# Fitting a minibinder to a bacterial DUF2442 domain

The binder covers a patch of a bacterial DUF2442 domain-containing protein where aromatic side chains lie beside a short loop flanked by acidic residues. Binding effects and structures described here are inferred by computation, not observed in experiments.

Target sequence: MTRVSSPSPVFVKALENYRLFLRFDNQEERIFDVTPYLKDTFFASLANPVIFNTVKTNGLTVEWMGNIDICPDELYENSKPL

Starting binder, a 73-residue minibinder: MSEVEEVIEILERALKEGESPEEYEAGLNEAIEYAKKKGLEVTEEILEEALERLFASPGSRIYHMIKRLKALQ

The binder's fourth helix and the loop before it make most of the contacts, spanning target Y37 to F43 and D69 to N78. Each variant is compared with its parent sequence, the best design up to that point.

## Y24I+K67W

Will the target be bound less tightly after Y24I+K67W?

Result: Yes, much less tightly, by prediction. In the parent, binder Y24 on helix 2 rests against target F42, while K67 on helix 4 forms a salt bridge with target E74 and a hydrogen bond to N78. Tryptophan cannot supply that charge, a plausible cost, although the variant has no reliable pose to inspect.

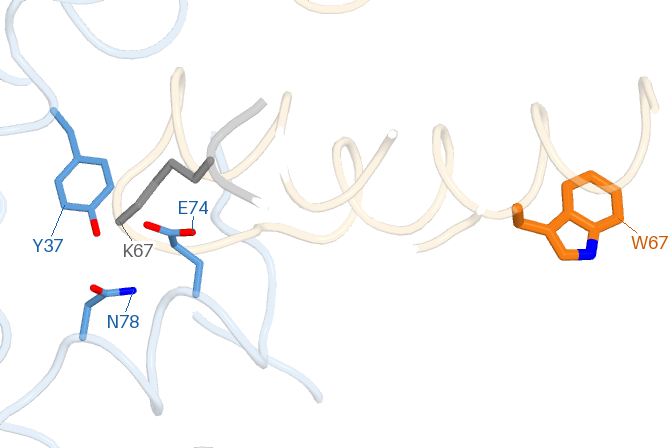
K67W overlaid on the parent pose near target Y37, E74 and N78, with the old side chain gray, the new one orange and target residues blue. The close-ups each come from a single predicted structure, whose polar contacts are dashed; the text goes by what most predictions agree on, which may be fewer bonds.

## S57G+Y63F

Is S57G+Y63F beneficial, detrimental or neutral?

Result: Detrimental to predicted binding, with no dependable placement. The parent's loop residue S57 hydrogen-bonds to target D69 through backbone and side chain, and its Y63 on helix 4 lies against target Y37, D40, F43 and E74. Both mutations remove a hydroxyl, and this pair cannot show which matters.

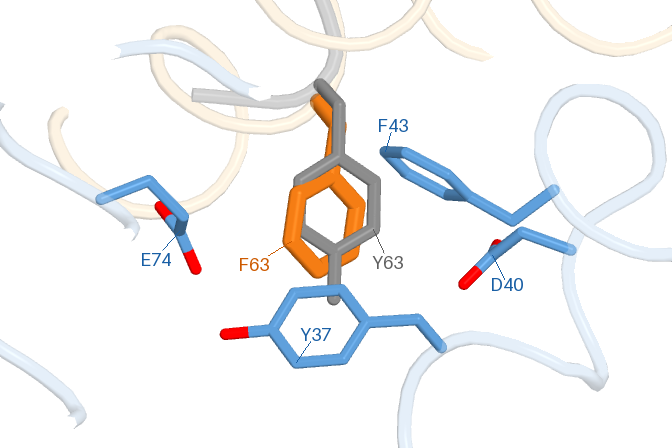
Y63F overlaid on the parent pose, with target Y37, D40, F43 and E74.

## L54K+S57D

Should the L54K+S57D variant bind worse than its parent?

Result: Yes, it is expected to bind far worse, and its pose is uncertain. Binder L54, in the loop, has no stable target contact to lose. Aspartate at 57, however, would put a negative charge where serine bonds to target D69, probably causing repulsion.

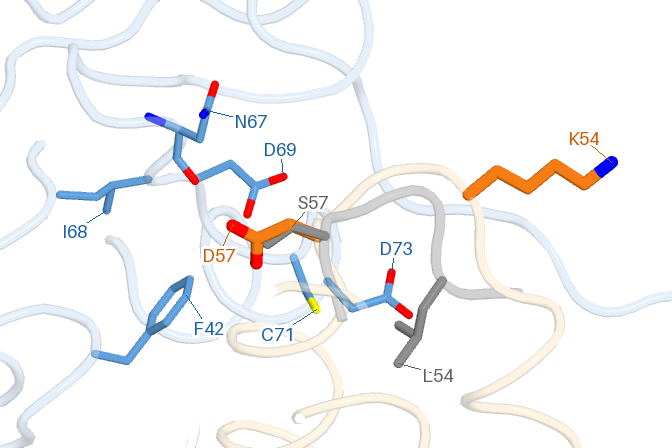
L54K+S57D overlaid on the parent pose, with target F42, D69, C71 and D73 among the residues drawn.

## F55G+Y63M

Does F55G+Y63M compromise recognition of the target?

Result: Yes, predicted recognition is severely compromised, and no trustworthy pose emerges. The mutations remove the binder's F55 ring from beside target L60 and its Y63 ring from beside target Y37 and F43. Glycine and flexible methionine probably cannot replace those broad surfaces.

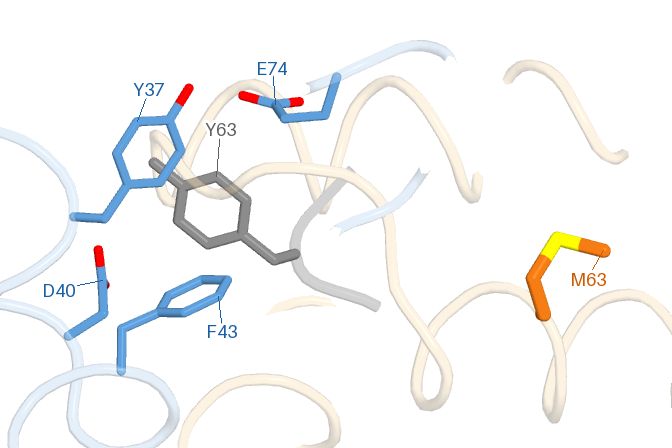
Y63M overlaid on the parent pose, with target Y37, D40, F43 and E74.

## S60A+Y63F

Will binding be looser after S60A+Y63F?

Result: No, it is predicted to be tighter, and this variant becomes the parent sequence. On helix 4, binder A60 keeps serine's contacts with target F42, D69 and I70 but gives up its hydrogen bond to D69. Binder F63 keeps all of tyrosine's neighbors. Shedding hydroxyls may make these residues easier to bury. Since Y63F is tolerated here, S57G is the likelier cause of the earlier loss.

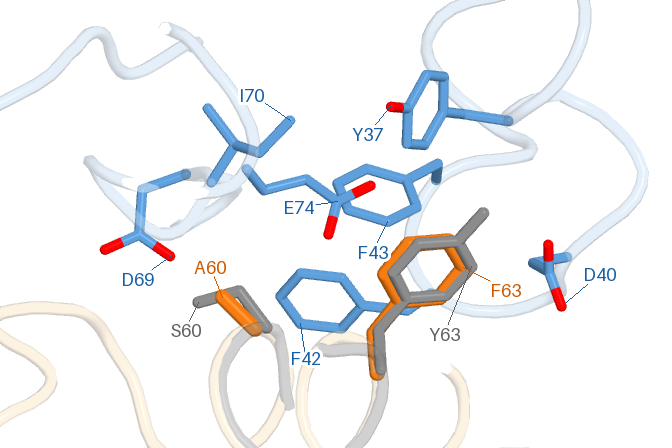
S60A+Y63F with target Y37, D40, F42, F43, D69, I70 and E74.

## F55L+F63L

Which label suits F55L+F63L: beneficial, detrimental or neutral?

Result: Strongly detrimental in the model, which cannot place the variant reliably. The parent's F55 grazes target L60, T61 and P72, while its F63 sits against target Y37, D40, F43 and E74. Leucine is also hydrophobic, so ring size or shape appears to matter at one or both positions.

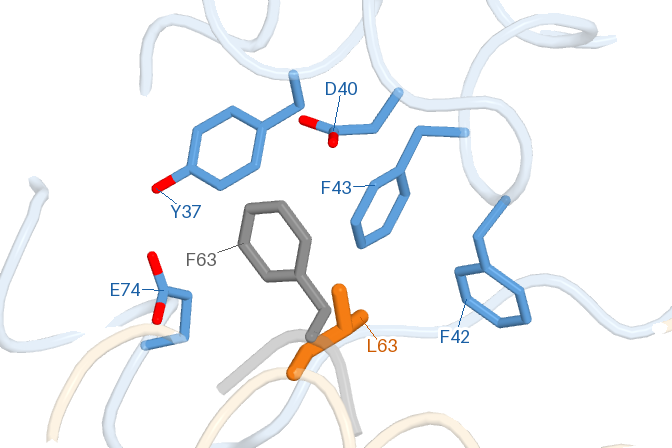
F63L overlaid on the parent pose, with target Y37, D40, F42, F43 and E74.

## Y24K+H64Y

Should Y24K+H64Y bind the target worse than the parent sequence?

Result: No, it is predicted to bind better, and it becomes the new parent. Binder K24 still touches target F42, though binder A60 no longer does. On helix 4, Y64 retains histidine's contacts with target C71, D73 and E74, and trades a hydrogen bond to E74 for bonds to R3 and E77. Tyrosine's longer reach may explain the gain, but K24 could contribute.

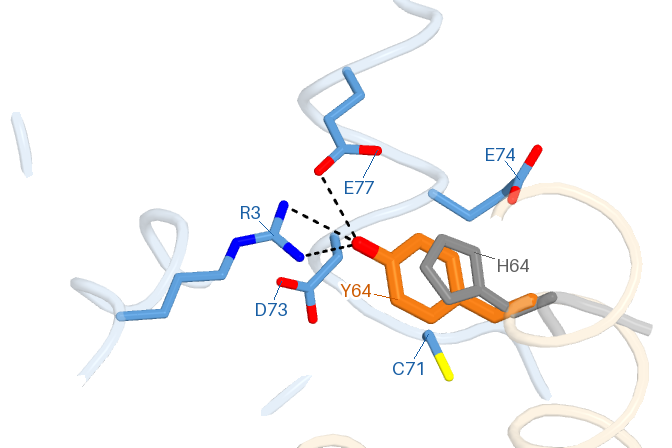
H64Y with target R3, C71, D73, E74 and E77.

## R61V+L72A

Is recognition of the target compromised by R61V+L72A?

Result: Yes, modelled recognition declines. On helix 4, binder V61 settles against target C71, which arginine only brushed, and position 72 makes no lasting contact either way. Elsewhere, target R3 loses its salt bridge with binder E49 and its hydrogen bond with Y64. Those losses may outweigh both the closer fit and the separation of R3 from the like-charged binder R68.

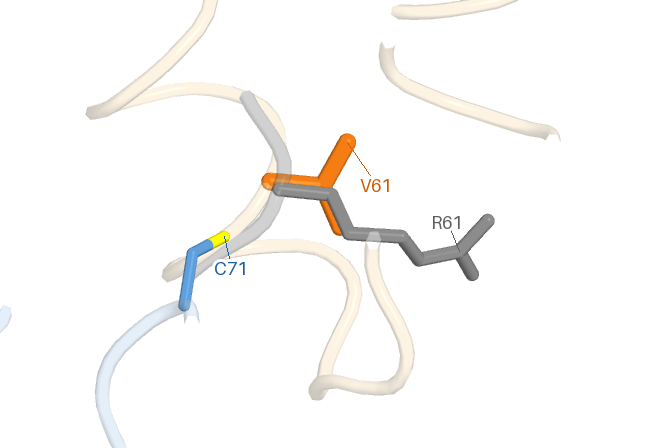
R61V beside target C71.

## E45D+L54I

Will the target be held less tightly after E45D+L54I?

Result: Yes, far less tightly in the prediction, with no credible pose. The parent's E45 on helix 3 only skims target M1, and its L54 has no consistent target contact. The contacts do not explain so large a loss.

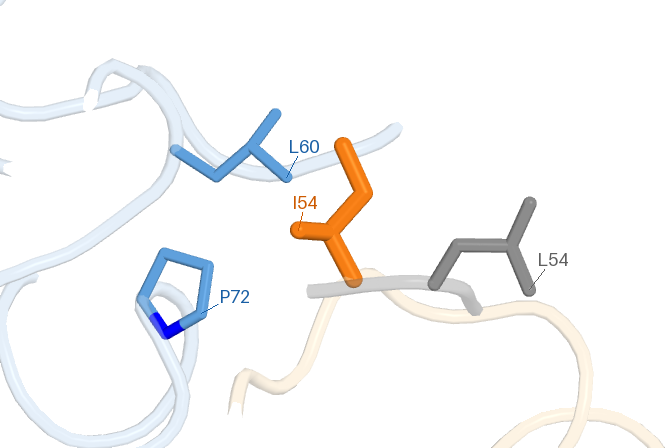
L54I overlaid on the parent pose, near target L60 and P72.

## L51A+A56L

Would L51A+A56L count as beneficial, detrimental or neutral?

Result: Beneficial to predicted binding, so both mutations enter the parent sequence. Binder position 51 on helix 3 has no regular target contact before or after. In the loop, A56 touched only target C71, whereas L56 also reaches T61 and P72, plausibly filling spare room.

Binder Y64 gains a hydrogen bond to target D73 while losing its E77 bond and E74 contact. Target R3 now lies against binder R68 and loses its salt bridge with E49.

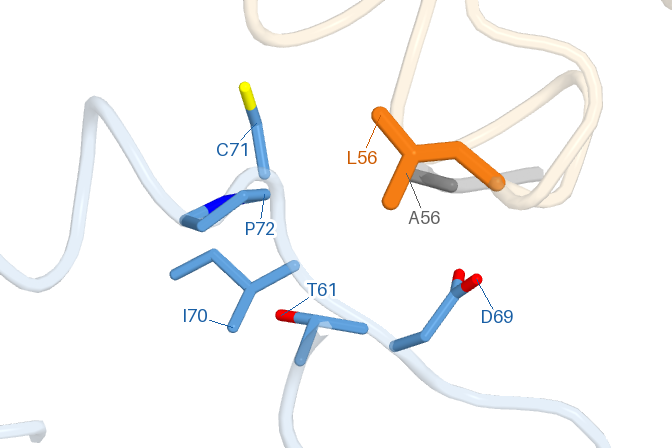
A56L with target T61, D69, I70, C71 and P72.

## S57K+R68W

Should we expect S57K+R68W to bind worse than its parent?

Result: Yes, far worse by computation, and its placement is unresolved. Tryptophan on helix 4 removes the like-charge pairing of binder R68 with target R3, but adds bulk. Lysine at 57 complements target D69 in charge, yet may be too long to reproduce serine's close hydrogen bonding.

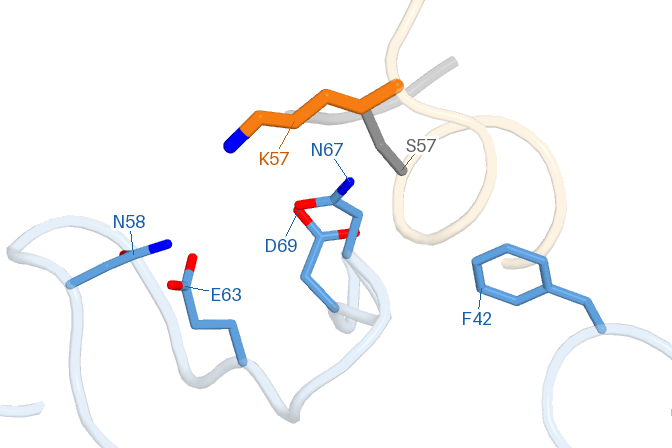
S57K with target F42, N58, E63, N67 and D69.

## K16L+F55W

Does recognition suffer with K16L+F55W?

Result: No, predicted recognition is about the same, and the parent sequence stays. Binder position 16 on helix 1 grazes target T41 either way, and W55 covers target L60, T61 and P72 as phenylalanine did. Binder E49 regains its salt bridge with target R3, while L56 loses touch with T61. The larger ring seems to fit without adding much.

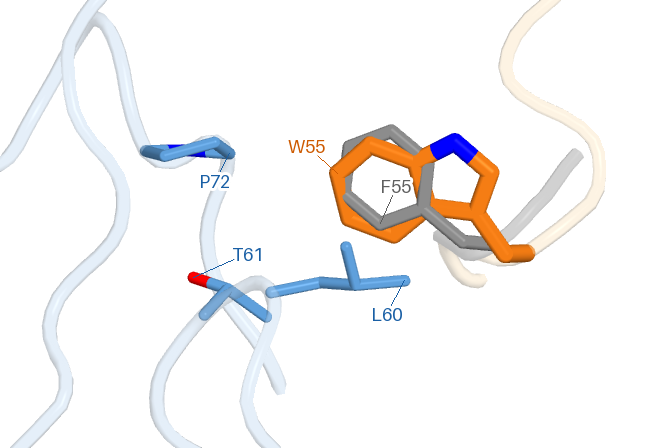
F55W with target L60, T61 and P72.

## L15I+L56M

Will binding weaken after L15I+L56M?

Result: Yes, it is predicted to weaken greatly. On helix 1, binder I15 adds target T41 to leucine's contact with F42, but M56 keeps only target C71, losing T61 and P72. The pose shifts, separating binder A60 from target I70 and F63 from E74. Leucine's particular shape may help seat the binder at either mutated position.

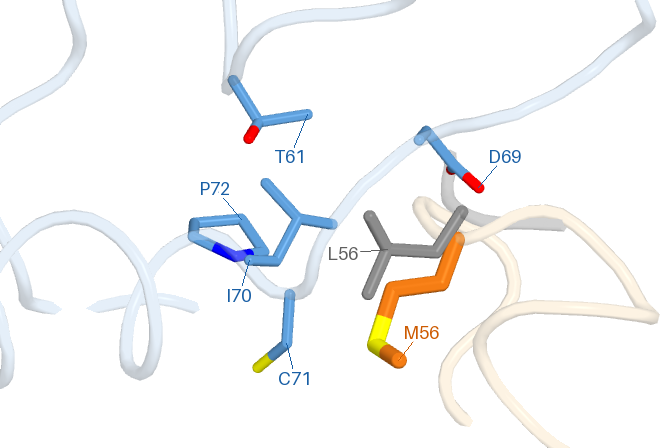
L56M with target T61, D69, I70, C71 and P72.

## A60S+Y64A

How is A60S+Y64A best described: beneficial, detrimental or neutral?

Result: Detrimental, according to the prediction. Binder S60 restores the hydrogen bond to target D69, but A64 touches only target C71, giving up tyrosine's contact and hydrogen bond with D73. Binder K24 also leaves target F42. The recovered bond apparently does not make up for these losses.

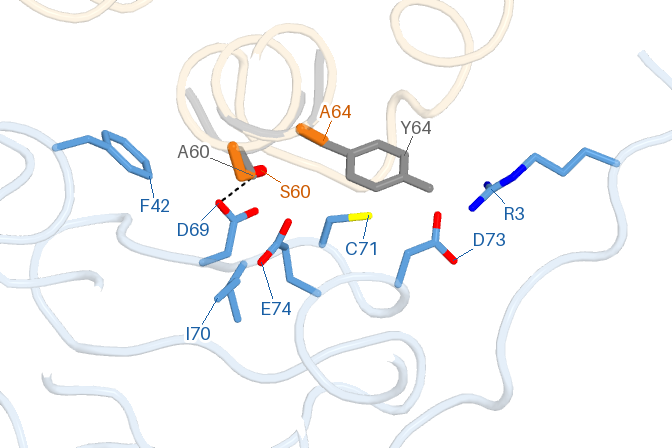
A60S+Y64A with target D69, I70, C71 and D73 among the residues drawn.

## F55M+L56R

Should F55M+L56R be a worse binder than the parent sequence?

Result: Yes, it is expected to be much worse. Binder M55 moves from target L60, T61 and P72 to C71. Binder R56 abandons leucine's contacts for a salt bridge with target E63 and a backbone hydrogen bond to D69. Among other changes, binder A60 slips from target I70 toward F42, and E49 pairs with target R3. The added polar bonds seem a poor exchange for the loop's hydrophobic fit.

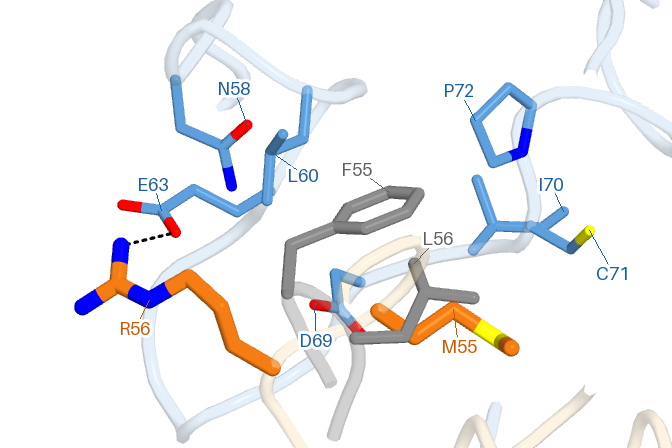
F55M+L56R with target L60, E63, D69, C71 and P72 among the residues drawn.

## L15Y+K67Y

Does L15Y+K67Y impair recognition of the target?

Result: Yes, modelled recognition is badly impaired, and the pose cannot be trusted. Tyrosine may crowd the spot where binder L15 meets target F42. At 67, it removes the charge that pairs with target E74, as tryptophan did earlier.

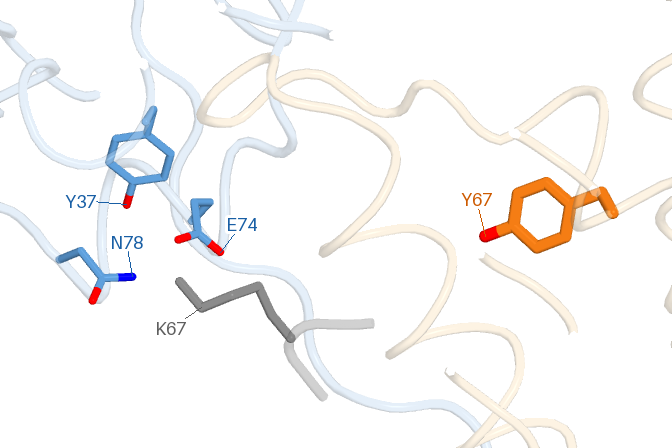
K67Y overlaid on the parent pose, with target Y37, E74 and N78.

## L15F+Y64M

Will the target be bound less tightly after L15F+Y64M?

Result: Yes, far less tightly in the model. Binder F15 extends beyond target F42 to D40 and F43, but M64 retains only target C71 and loses the D73 hydrogen bond. Binder L56 also leaves target T61, and A60 leaves I70. Wider contact at the edge may come at the expense of the central fit.

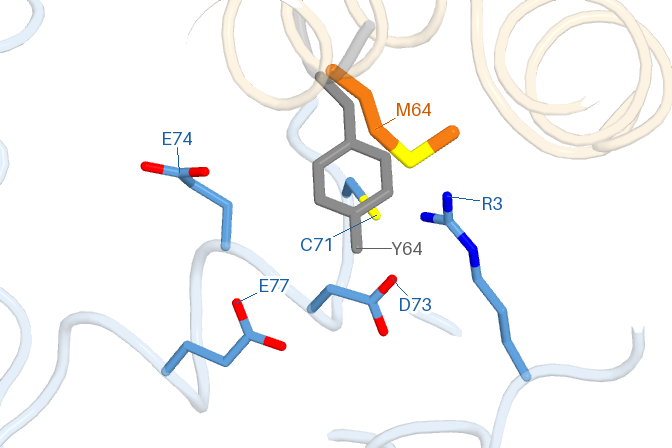
Y64M with target R3, C71, D73, E74 and E77.

## What this target wants from a binder

The best design carries Y24K+L51A+A56L+S60A+Y63F+H64Y. It is predicted to bind far better than the starting binder, with a confidently modelled interface.

Final sequence: MSEVEEVIEILERALKEGESPEEKEAGLNEAIEYAKKKGLEVTEEILEEAAERLFLSPGARIFYMIKRLKALQ

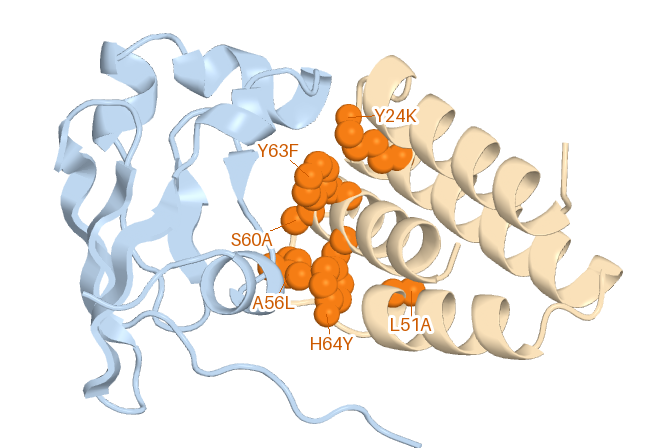
The final complex, with the target pale blue, the binder pale orange and side chains that differ from the start as orange spheres.

Because mutations come in pairs, preferences at single positions are inferences. In the binder's loop, the predictions favor an aromatic ring at 55 over target L60, T61 and P72, leucine at 56 against T61, C71 and P72, and serine at 57 bonding to D69.

On helix 4, they favor a small alanine at 60 against target D69 and I70, phenylalanine at 63 beside Y37 and F43, tyrosine at 64 reaching D73, and a positive lysine at 67 for E74. At the edge, binder L15 suits target F42, and lysine is accepted at 24.

The predictions argue against replacing binder S57 or L15, removing the rings at 55, 63 or 64, and putting an aromatic residue at 67. Binder L54 also deserves caution, since both variants that change it fare far worse despite its lack of stable target contact. An extra salt bridge or hydrogen bond does not reliably improve predicted binding when the close fit around it is lost.